Researcher: The target is a manganese transport regulator from the Microgenomates group.

Target sequence: MKKKLSEPNEDYLERICELLDSKSYARVTDIAEELRVKPASVTAMLHKLENDGYVIREAYRGFSLTKEGSSVGKKIQKRHEILTRFLTFLKVDPKVVAEDIDGLEHHLSDQTLIKLENFLNQMAVK

Starting antibody Fv, numbered sequentially along each chain: VH: QVQLQQSGSELVRPGASVKLSCKASGYLSTYDYFHWVKQRPGQGLEWIGTIEADKGRTYYDEKFKNKATLTVDTSSSTAFMQLSSLTSEDSAVYFCTREIINEEEDWTKFYWGQGTLVTVSA VL: QAVVTQESALTTSPGETVTLTCRSSTGAVTEGNGANWVQEKPDHFFTGLIGDTNNRNPGVPARFSGSLIGHKAALTITGAQTEDESVYFCALNYNGLKVFGGGTKLTVL

Predicted complex (target, then binder):
Amino acid sequence: MKKKLSEPNEDYLERICELLDSKSYARVTDIAEELRVKPASVTAMLHKLENDGYVIREAYRGFSLTKEGSSVGKKIQKRHEILTRFLTFLKVDPKVVAEDIDGLEHHLSDQTLIKLENFLNQMAVK
Amino acid sequence: QVQLQQSGSELVRPGASVKLSCKASGYLSTYDYFHWVKQRPGQGLEWIGTIEADKGRTYYDEKFKNKATLTVDTSSSTAFMQLSSLTSEDSAVYFCTREIINEEEDWTKFYWGQGTLVTVSA
Amino acid sequence: QAVVTQESALTTSPGETVTLTCRSSTGAVTEGNGANWVQEKPDHFFTGLIGDTNNRNPGVPARFSGSLIGHKAALTITGAQTEDESVYFCALNYNGLKVFGGGTKLTVL
Repeated sequence: MKKKLSEPNEDYLERICELLDSKSYARVTDIAEELRVKPASVTAMLHKLENDGYVIREAYRGFSLTKEGSSVGKKIQKRHEILTRFLTFLKVDPKVVAEDIDGLEHHLSDQTLIKLENFLNQMAVK
Repeated sequence: QVQLQQSGSELVRPGASVKLSCKASGYLSTYDYFHWVKQRPGQGLEWIGTIEADKGRTYYDEKFKNKATLTVDTSSSTAFMQLSSLTSEDSAVYFCTREIINEEEDWTKFYWGQGTLVTVSA
Repeated sequence: QAVVTQESALTTSPGETVTLTCRSSTGAVTEGNGANWVQEKPDHFFTGLIGDTNNRNPGVPARFSGSLIGHKAALTITGAQTEDESVYFCALNYNGLKVFGGGTKLTVL
């Protein structure tokens, strides 16, 4: 049975995935700024994620995501997207949307999110 | 201020092996990398390989994968390169370099050793 | 196999600004290539100048700077001095594999 990742672990993987997609590399300081944590905390988390099989130190000065790490990162990105569409559909203020998604995206089941996306797609057709 | 001290020149026979050393000042950390570089007379610089001081992970240019072996002894702050099956093509000056990368503070420093002359002579 | 290309020779005069470039055969040079610049003085005396594109090494004069310009890595010497006459090498990193350029001979007249 796969070990469930903590919310901080998933946030790191999501952010790394986004940085690698946008500029093909990520700096410790980039992640620290995005997550509003100290750079030393980023370094410690990257070592933990590497040991757990989600991050590879690809080469000196660089790191990337394993297939498992990329899968987690993209899954959280997709959850983020679906929840943003939903809360925006409900006309929730953008600042509140951002705060609520940080709390929600790690806790909903895959089934719930699939049904939510299907609902949203049906509303967009109509 | 001498940051890297390389071992003395070597005169060796074809087919032999040689182990070059490169002693760094101070202690090695998770931020330390050693690069090895070859320079033959009248030619530019060739990167041979890199070793991470912390985990000992190595990266080699394809041309040197079966020629060079990189190691580090953290207790002595010394990097090593062993060159095997020496031929005249291996006669060169070999440099070690130390790169210190602090990803948390976003800075780097790097230093070159004085070089070690290896002469392969029948 | 990546090829890194530098000007073979450049000439400048004391007090002038000169820029040396470092081009990659694989495309634009980025921060991910971590460009290094090193100076070779006679008798194989190498001094590291710039690491990670723009990080000036301790003790290196402020007239030396590194940057990315027009898809290339660049070493700029602002106010060249006669002692800057040297050969300058750049190196680019490709996921842990380093490739050196052929070197630029800078003459200061």

Modeller: All structures and binding effects here are computed predictions, not measurements.

Researcher: What do H:R57→I in CDR-H2 and L:N93→E in CDR-L3 do?

Modeller: They are predicted to destabilize the complex greatly. H:R57 forms a salt bridge with target E50 and a hydrogen bond to the backbone of target R57, while L:N93 rests against target Y60. Isoleucine's side chain can make neither polar bond, but the mutant has no reliable placement, so the cause is uncertain. The starting design remains the current lead.

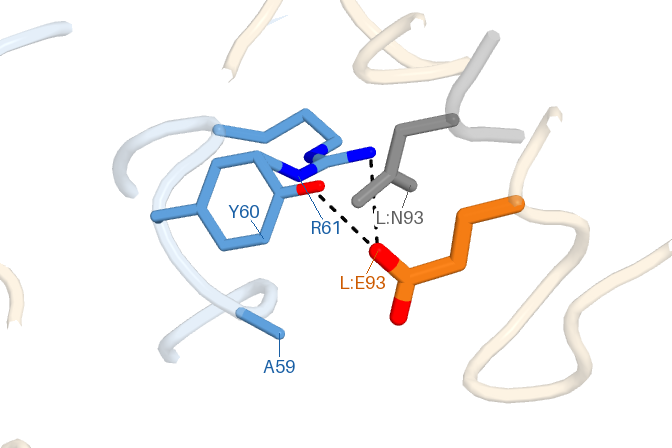
L:N93→E near target A59, Y60 and R61, with the old side chain gray, the new one orange and target residues blue. Throughout, dashed lines are the polar contacts of just the one model drawn; a bond that most other predictions lack is treated as absent in the text.

Researcher: And H:E99→M with H:E103→I, both in CDR-H3?

Modeller: Predicted affinity is higher, making this the current lead. H:M99 gives up a hydrogen bond to target Y60 but still lies against it. H:I103 trades a salt bridge with target R57 for packing that extends from V28 to R61 and F63. Meanwhile H:T30, H:Y31 and H:Y33 engage target R57. This patch seems to suit hydrophobic side chains, though the credit cannot be divided.

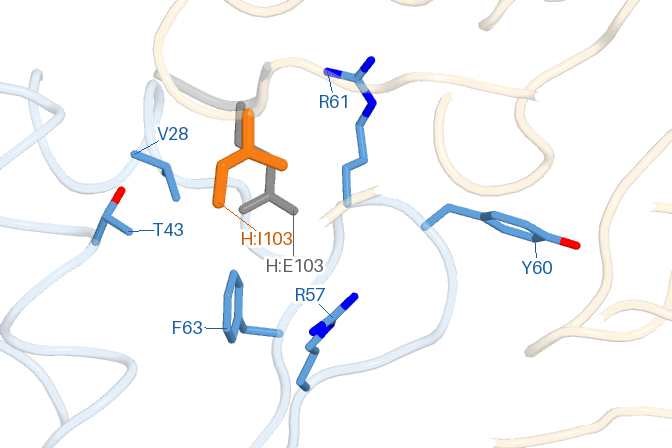
H:E103→I among target V28, T43, R57, Y60, R61 and F63.

Researcher: What about H:Y33→N in CDR-H1 and H:D106→G in CDR-H3?

Modeller: A large predicted loss, with no dependable pose. H:Y33 hydrogen-bonds to target R57 and the Y60 backbone, and leans on Y60. H:D106 pairs with target R27 and R61 and hydrogen-bonds to T29. Removing both the ring and the charge probably costs too much.

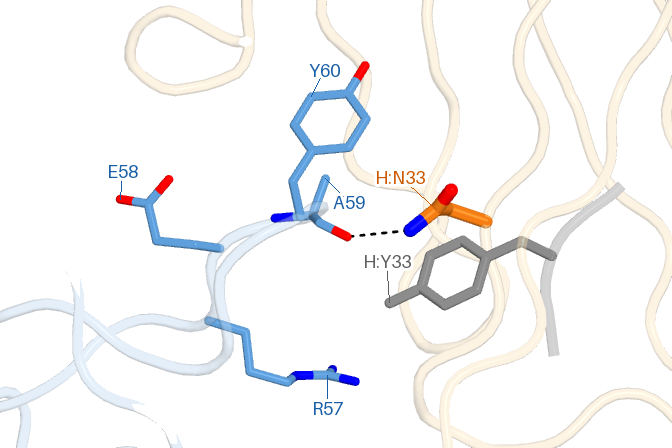
H:Y33→N beside target R57, E58, A59 and Y60.

Researcher: Does H:T50→M in CDR-H2 with L:D52→W in CDR-L2 change anything?

Modeller: Predicted affinity is about the same, so neither is kept. Both larger side chains press against target Y60, but L:D52's salt bridge with R61 disappears, as does L:E31's hydrogen bond to Y25. The gains and losses may cancel.

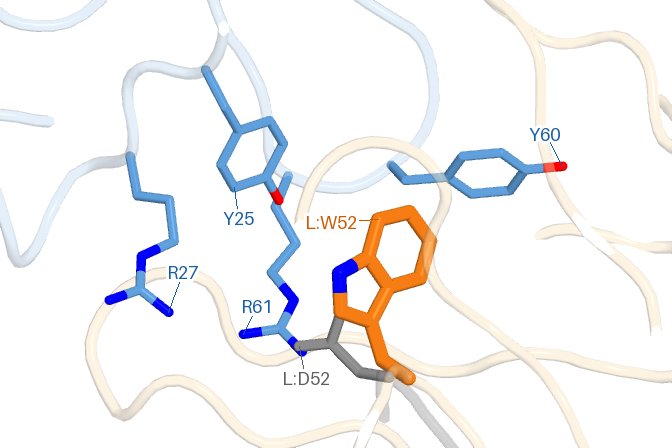
L:D52→W near target Y25, R27, Y60 and R61.

Researcher: How do H:E104→L and H:T108→R in CDR-H3 fare?

Modeller: The mutant is predicted to bind much more weakly, and its position is unresolved. H:E104 sits against target P39, A40 and T43, hydrogen-bonding to T43, which leucine's side chain cannot do. H:T108 hydrogen-bonds to target R61, which might repel an arginine.

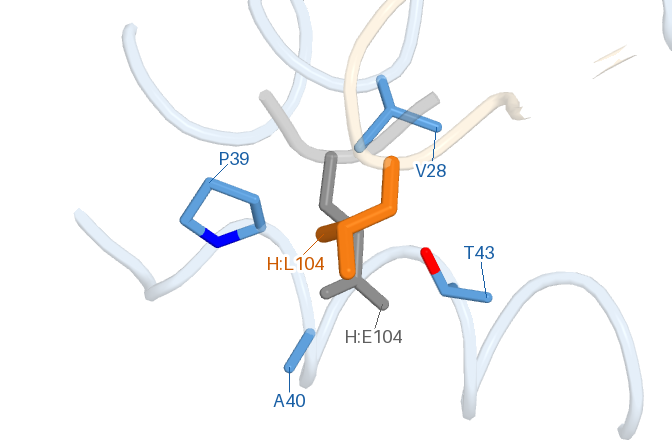
H:E104→L near target V28, P39, A40 and T43.

Researcher: Suppose we take H:Y33→S with H:D106→T?

Modeller: That is predicted to destabilize the complex severely, again without a trustworthy pose. Both remain polar, but serine lacks a ring to cover target Y60, and threonine has no charge for R27 and R61. Either could be responsible.

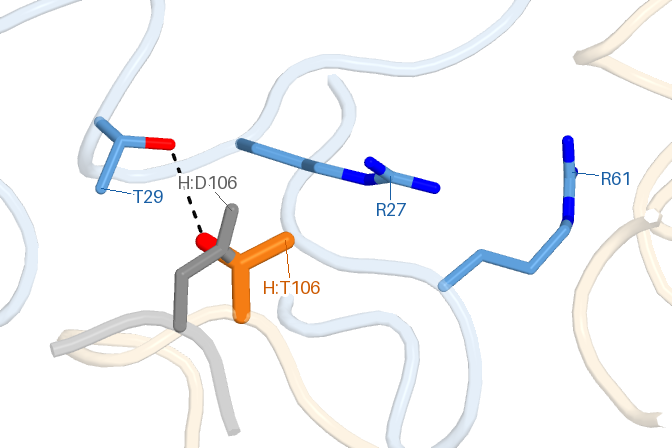
H:D106→T beside target R27, T29 and R61.

Researcher: What of L:E31→D in CDR-L1 and L:G96→E in CDR-L3?

Modeller: Predicted binding is essentially unchanged, and the current lead stands. The shorter L:D31 loses its hydrogen bond to target Y25 and only grazes it. L:E96 gains a backbone hydrogen bond to target Y60, possibly compensating.

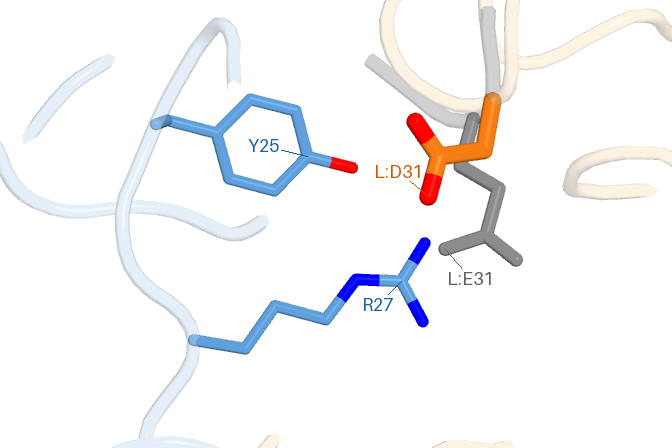
L:E31→D near target Y25 and R27.

Researcher: And H:T58→L in CDR-H2 with L:N95→K in CDR-L3?

Modeller: There is no appreciable predicted change, so neither carries forward. Neither position contacts the target consistently, before or after. Elsewhere, H:E52 pairs with target R57, and L:E31 pairs with K23 while approaching the negative D30, to no net benefit.

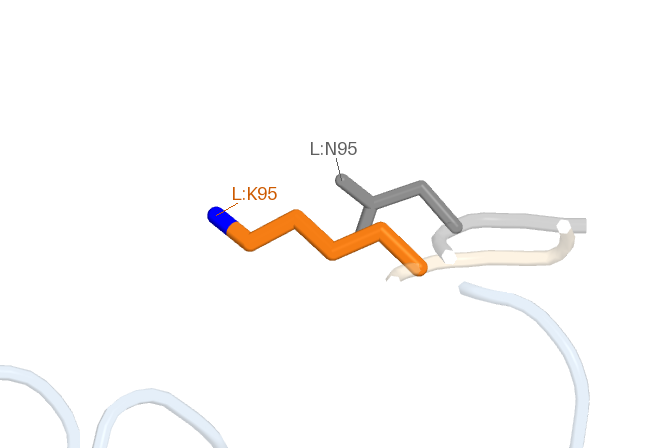
L:N95→K, with no target residue close enough to draw.

Researcher: What happens with H:D106→F and L:E31→N?

Modeller: Predicted affinity is far lower, and no convincing arrangement emerges. Phenylalanine cannot form salt bridges with target R27 and R61, and asparagine may fall short of Y25. Losing acids beside these arginines plausibly hurts.

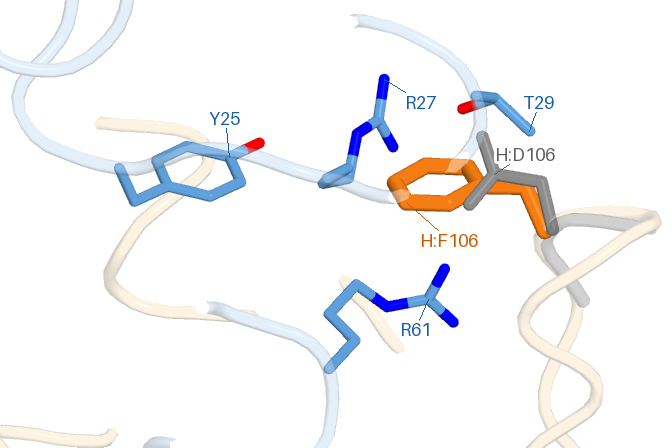
H:D106→F laid onto the current lead's pose, with target Y25, R27, T29 and R61.

Researcher: How about H:H35→M in CDR-H1 together with H:E104→L?

Modeller: The predicted loss is large. H:M35 only brushes target Y60, which the histidine lies against. H:L104 retains P39 but loses A40 and T43, including the hydrogen bond. New contacts from H:T50 to Y60 do not make up the difference. Both mutants carrying H:L104 fare badly, suggesting that glutamate matters here, though neither isolates it.

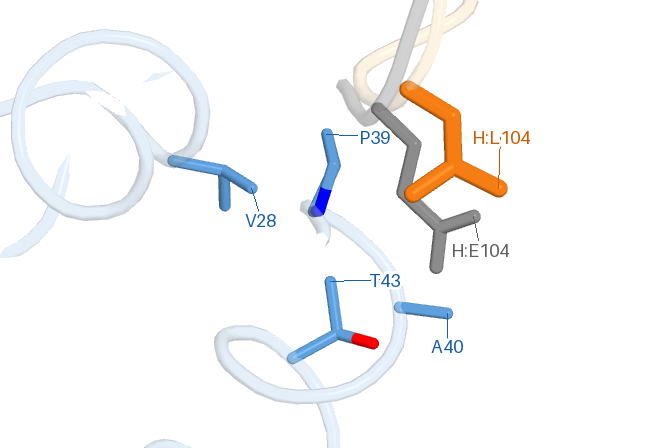
H:E104→L alongside target V28, P39, A40 and T43.

Researcher: And H:I101→Y in CDR-H3 with L:D52→S?

Modeller: This pair is predicted to bind far more weakly, with no credible placement. H:I101 nestles against target Y60 and R61, where tyrosine may be too bulky. Serine forfeits the R61 salt bridge without offering the packing that tryptophan does.

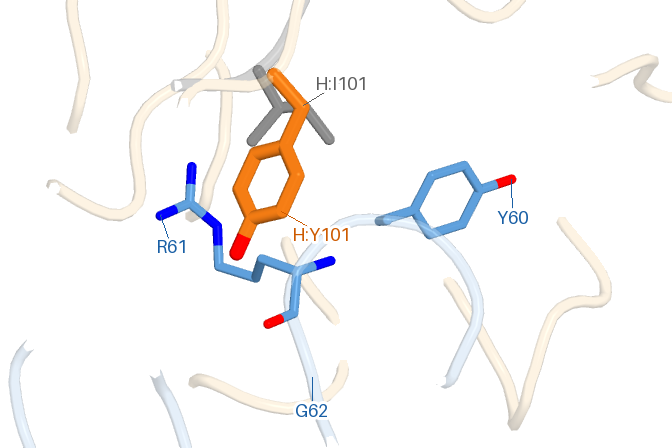
H:I101→Y laid onto the current lead's pose, with target Y60, R61 and G62.

Researcher: What do H:Y31→S in CDR-H1 and H:Y59→W in CDR-H2 give?

Modeller: A predicted loss. H:W59 meets target A59 just as tyrosine does, but H:S31 no longer reaches target R57, and H:T30 and H:Y33 lose their hydrogen bonds to it. The H:Y31 ring may help hold that arginine in place.

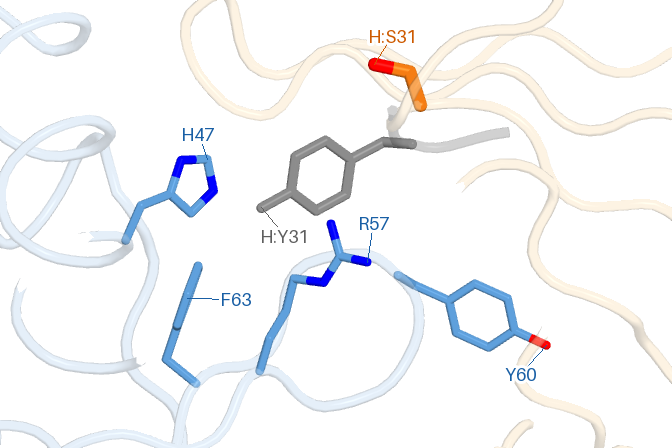
H:Y31→S with target H47, R57, Y60 and F63.

Researcher: What about H:T30→N in CDR-H1 with H:D106→R?

Modeller: They are predicted to destabilize the complex sharply, leaving the pose uncertain. H:T30 bonds to target R57 through its backbone, which asparagine could also do. The likelier cause is placing a positive charge beside target R27 and R61.

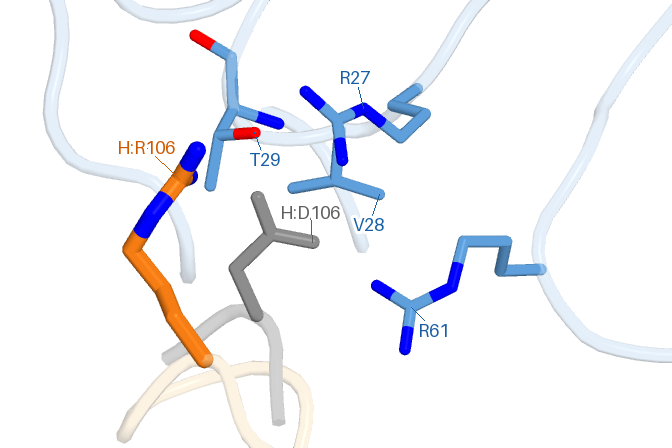
H:D106→R laid onto the current lead's pose, with target R27, V28, T29 and R61.

Researcher: And H:D106→E with L:N55→W in CDR-L2?

Modeller: Predicted affinity holds roughly level, so the current lead stays. H:E106 loses the salt bridges but keeps target T29 and adds a backbone hydrogen bond to R61. L:W55 loses a marginal contact with R61. Glutamate is the only replacement for H:D106 seen without a large loss, so negative charge or the T29 bond may matter more than particular salt bridges.

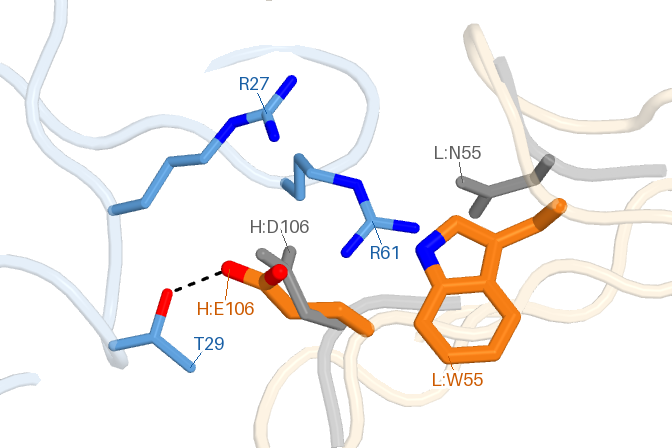
H:D106→E and L:N55→W with target R27, T29 and R61.

Researcher: How does H:Y59→D with H:I101→L compare?

Modeller: It is predicted to bind more weakly. H:D59 lets go of target A59, and H:L101 merely skims the stretch from E58 to G62. H:Y33 also shifts toward A59, abandoning R57 and Y60. Side-chain shape seems to count here, since leucine is about as hydrophobic as isoleucine.

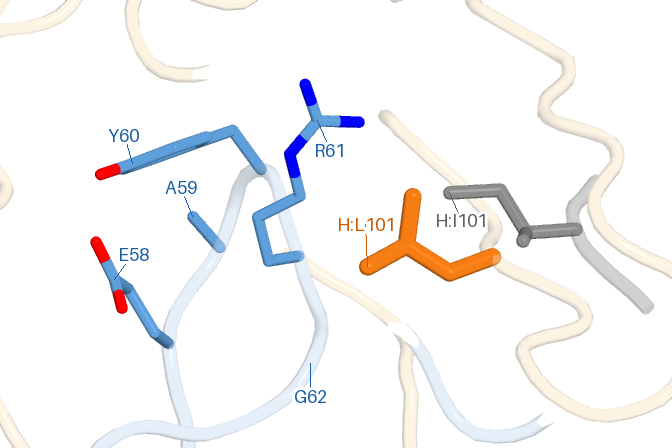
H:I101→L along target E58, A59, Y60, R61 and G62.

Researcher: What about H:Y33→L with H:T50→S?

Modeller: Predicted affinity is lower. H:L33 touches target A59 but reproduces none of tyrosine's contacts with R57 and Y60. H:S50 loses a faint contact with Y60, and H:H35 comes off it too. Tyrosine's combination of ring and hydroxyl appears hard to replace.

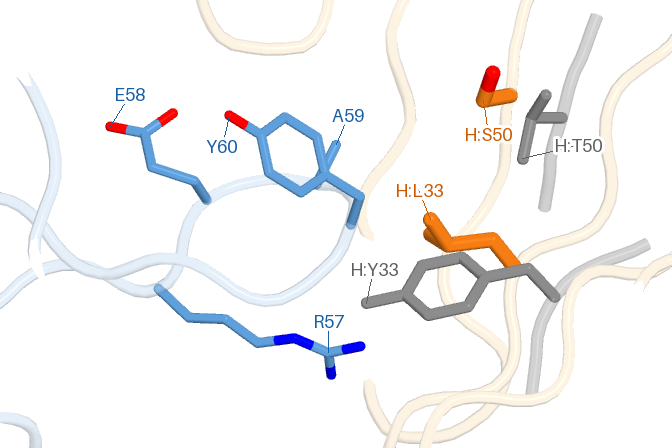
H:Y33→L and H:T50→S with target R57, E58, A59 and Y60.

Researcher: And H:T30→E with L:N93→E?

Modeller: These are predicted to stabilize the complex, and the mutant becomes the current lead. H:E30 retains the backbone hydrogen bond to target R57. L:E93 stays against Y60 and adds a salt bridge with R61, while H:D106 loses its own to that residue. L:G32 and L:G96 gain backbone hydrogen bonds to Y25 and Y60, though L:E31's bond to Y25 goes. Extra negative charge plausibly suits these arginines, but neither mutation is isolated. The result also hints that H:R57→I drove the first mutant's loss, albeit in a different background.

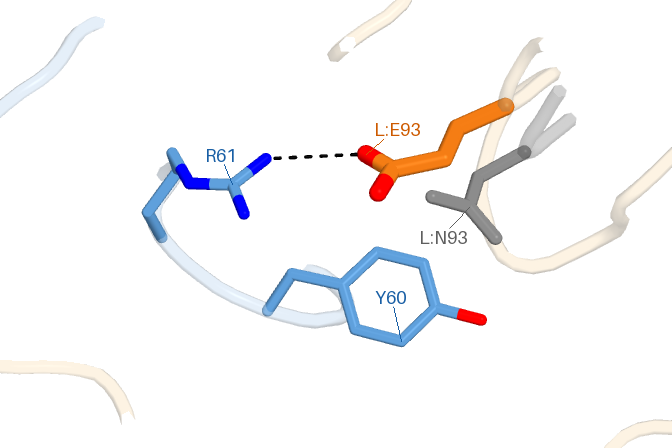
L:N93→E beside target Y60 and R61.

Researcher: Which design is best overall?

Modeller: This one, carrying H:T30→E, H:E99→M, H:E103→I and L:N93→E. It is predicted to bind much more tightly than the starting design, with moderate confidence in the modelled interface.

Final sequence: VH: QVQLQQSGSELVRPGASVKLSCKASGYLSEYDYFHWVKQRPGQGLEWIGTIEADKGRTYYDEKFKNKATLTVDTSSSTAFMQLSSLTSEDSAVYFCTRMIINIEEDWTKFYWGQGTLVTVSA VL: QAVVTQESALTTSPGETVTLTCRSSTGAVTEGNGANWVQEKPDHFFTGLIGDTNNRNPGVPARFSGSLIGHKAALTITGAQTEDESVYFCALEYNGLKVFGGGTKLTVL

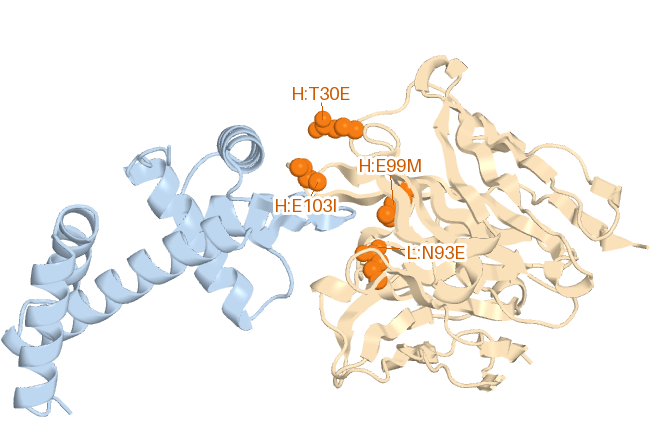
The final complex, with the target pale blue, the binder pale orange and side chains that differ from the start as orange spheres.

Researcher: So what does this target want from a binder?

Modeller: The predictions favor close packing around the target's Y60–R61 loop, bordered by acids. Y60 is enclosed by H:Y33, H:H35, H:M99 and H:I101, while hydrophobic H:I103 reaches V28 and F63. The acids H:D106, L:D52 and L:E93 serve target R27 and R61, and H:E104 bonds to helical T43. The tyrosines H:Y31 and H:Y33 hold target R57, H:Y59 covers A59, and basic H:K55 pairs with E50.

They disfavor neutral or positive replacements for H:D106, smaller residues at those tyrosines, reshaping H:I101, and hydrophobic substitutes for H:E104 or H:R57. Because every mutant changes a pair of residues, these preferences remain inferences.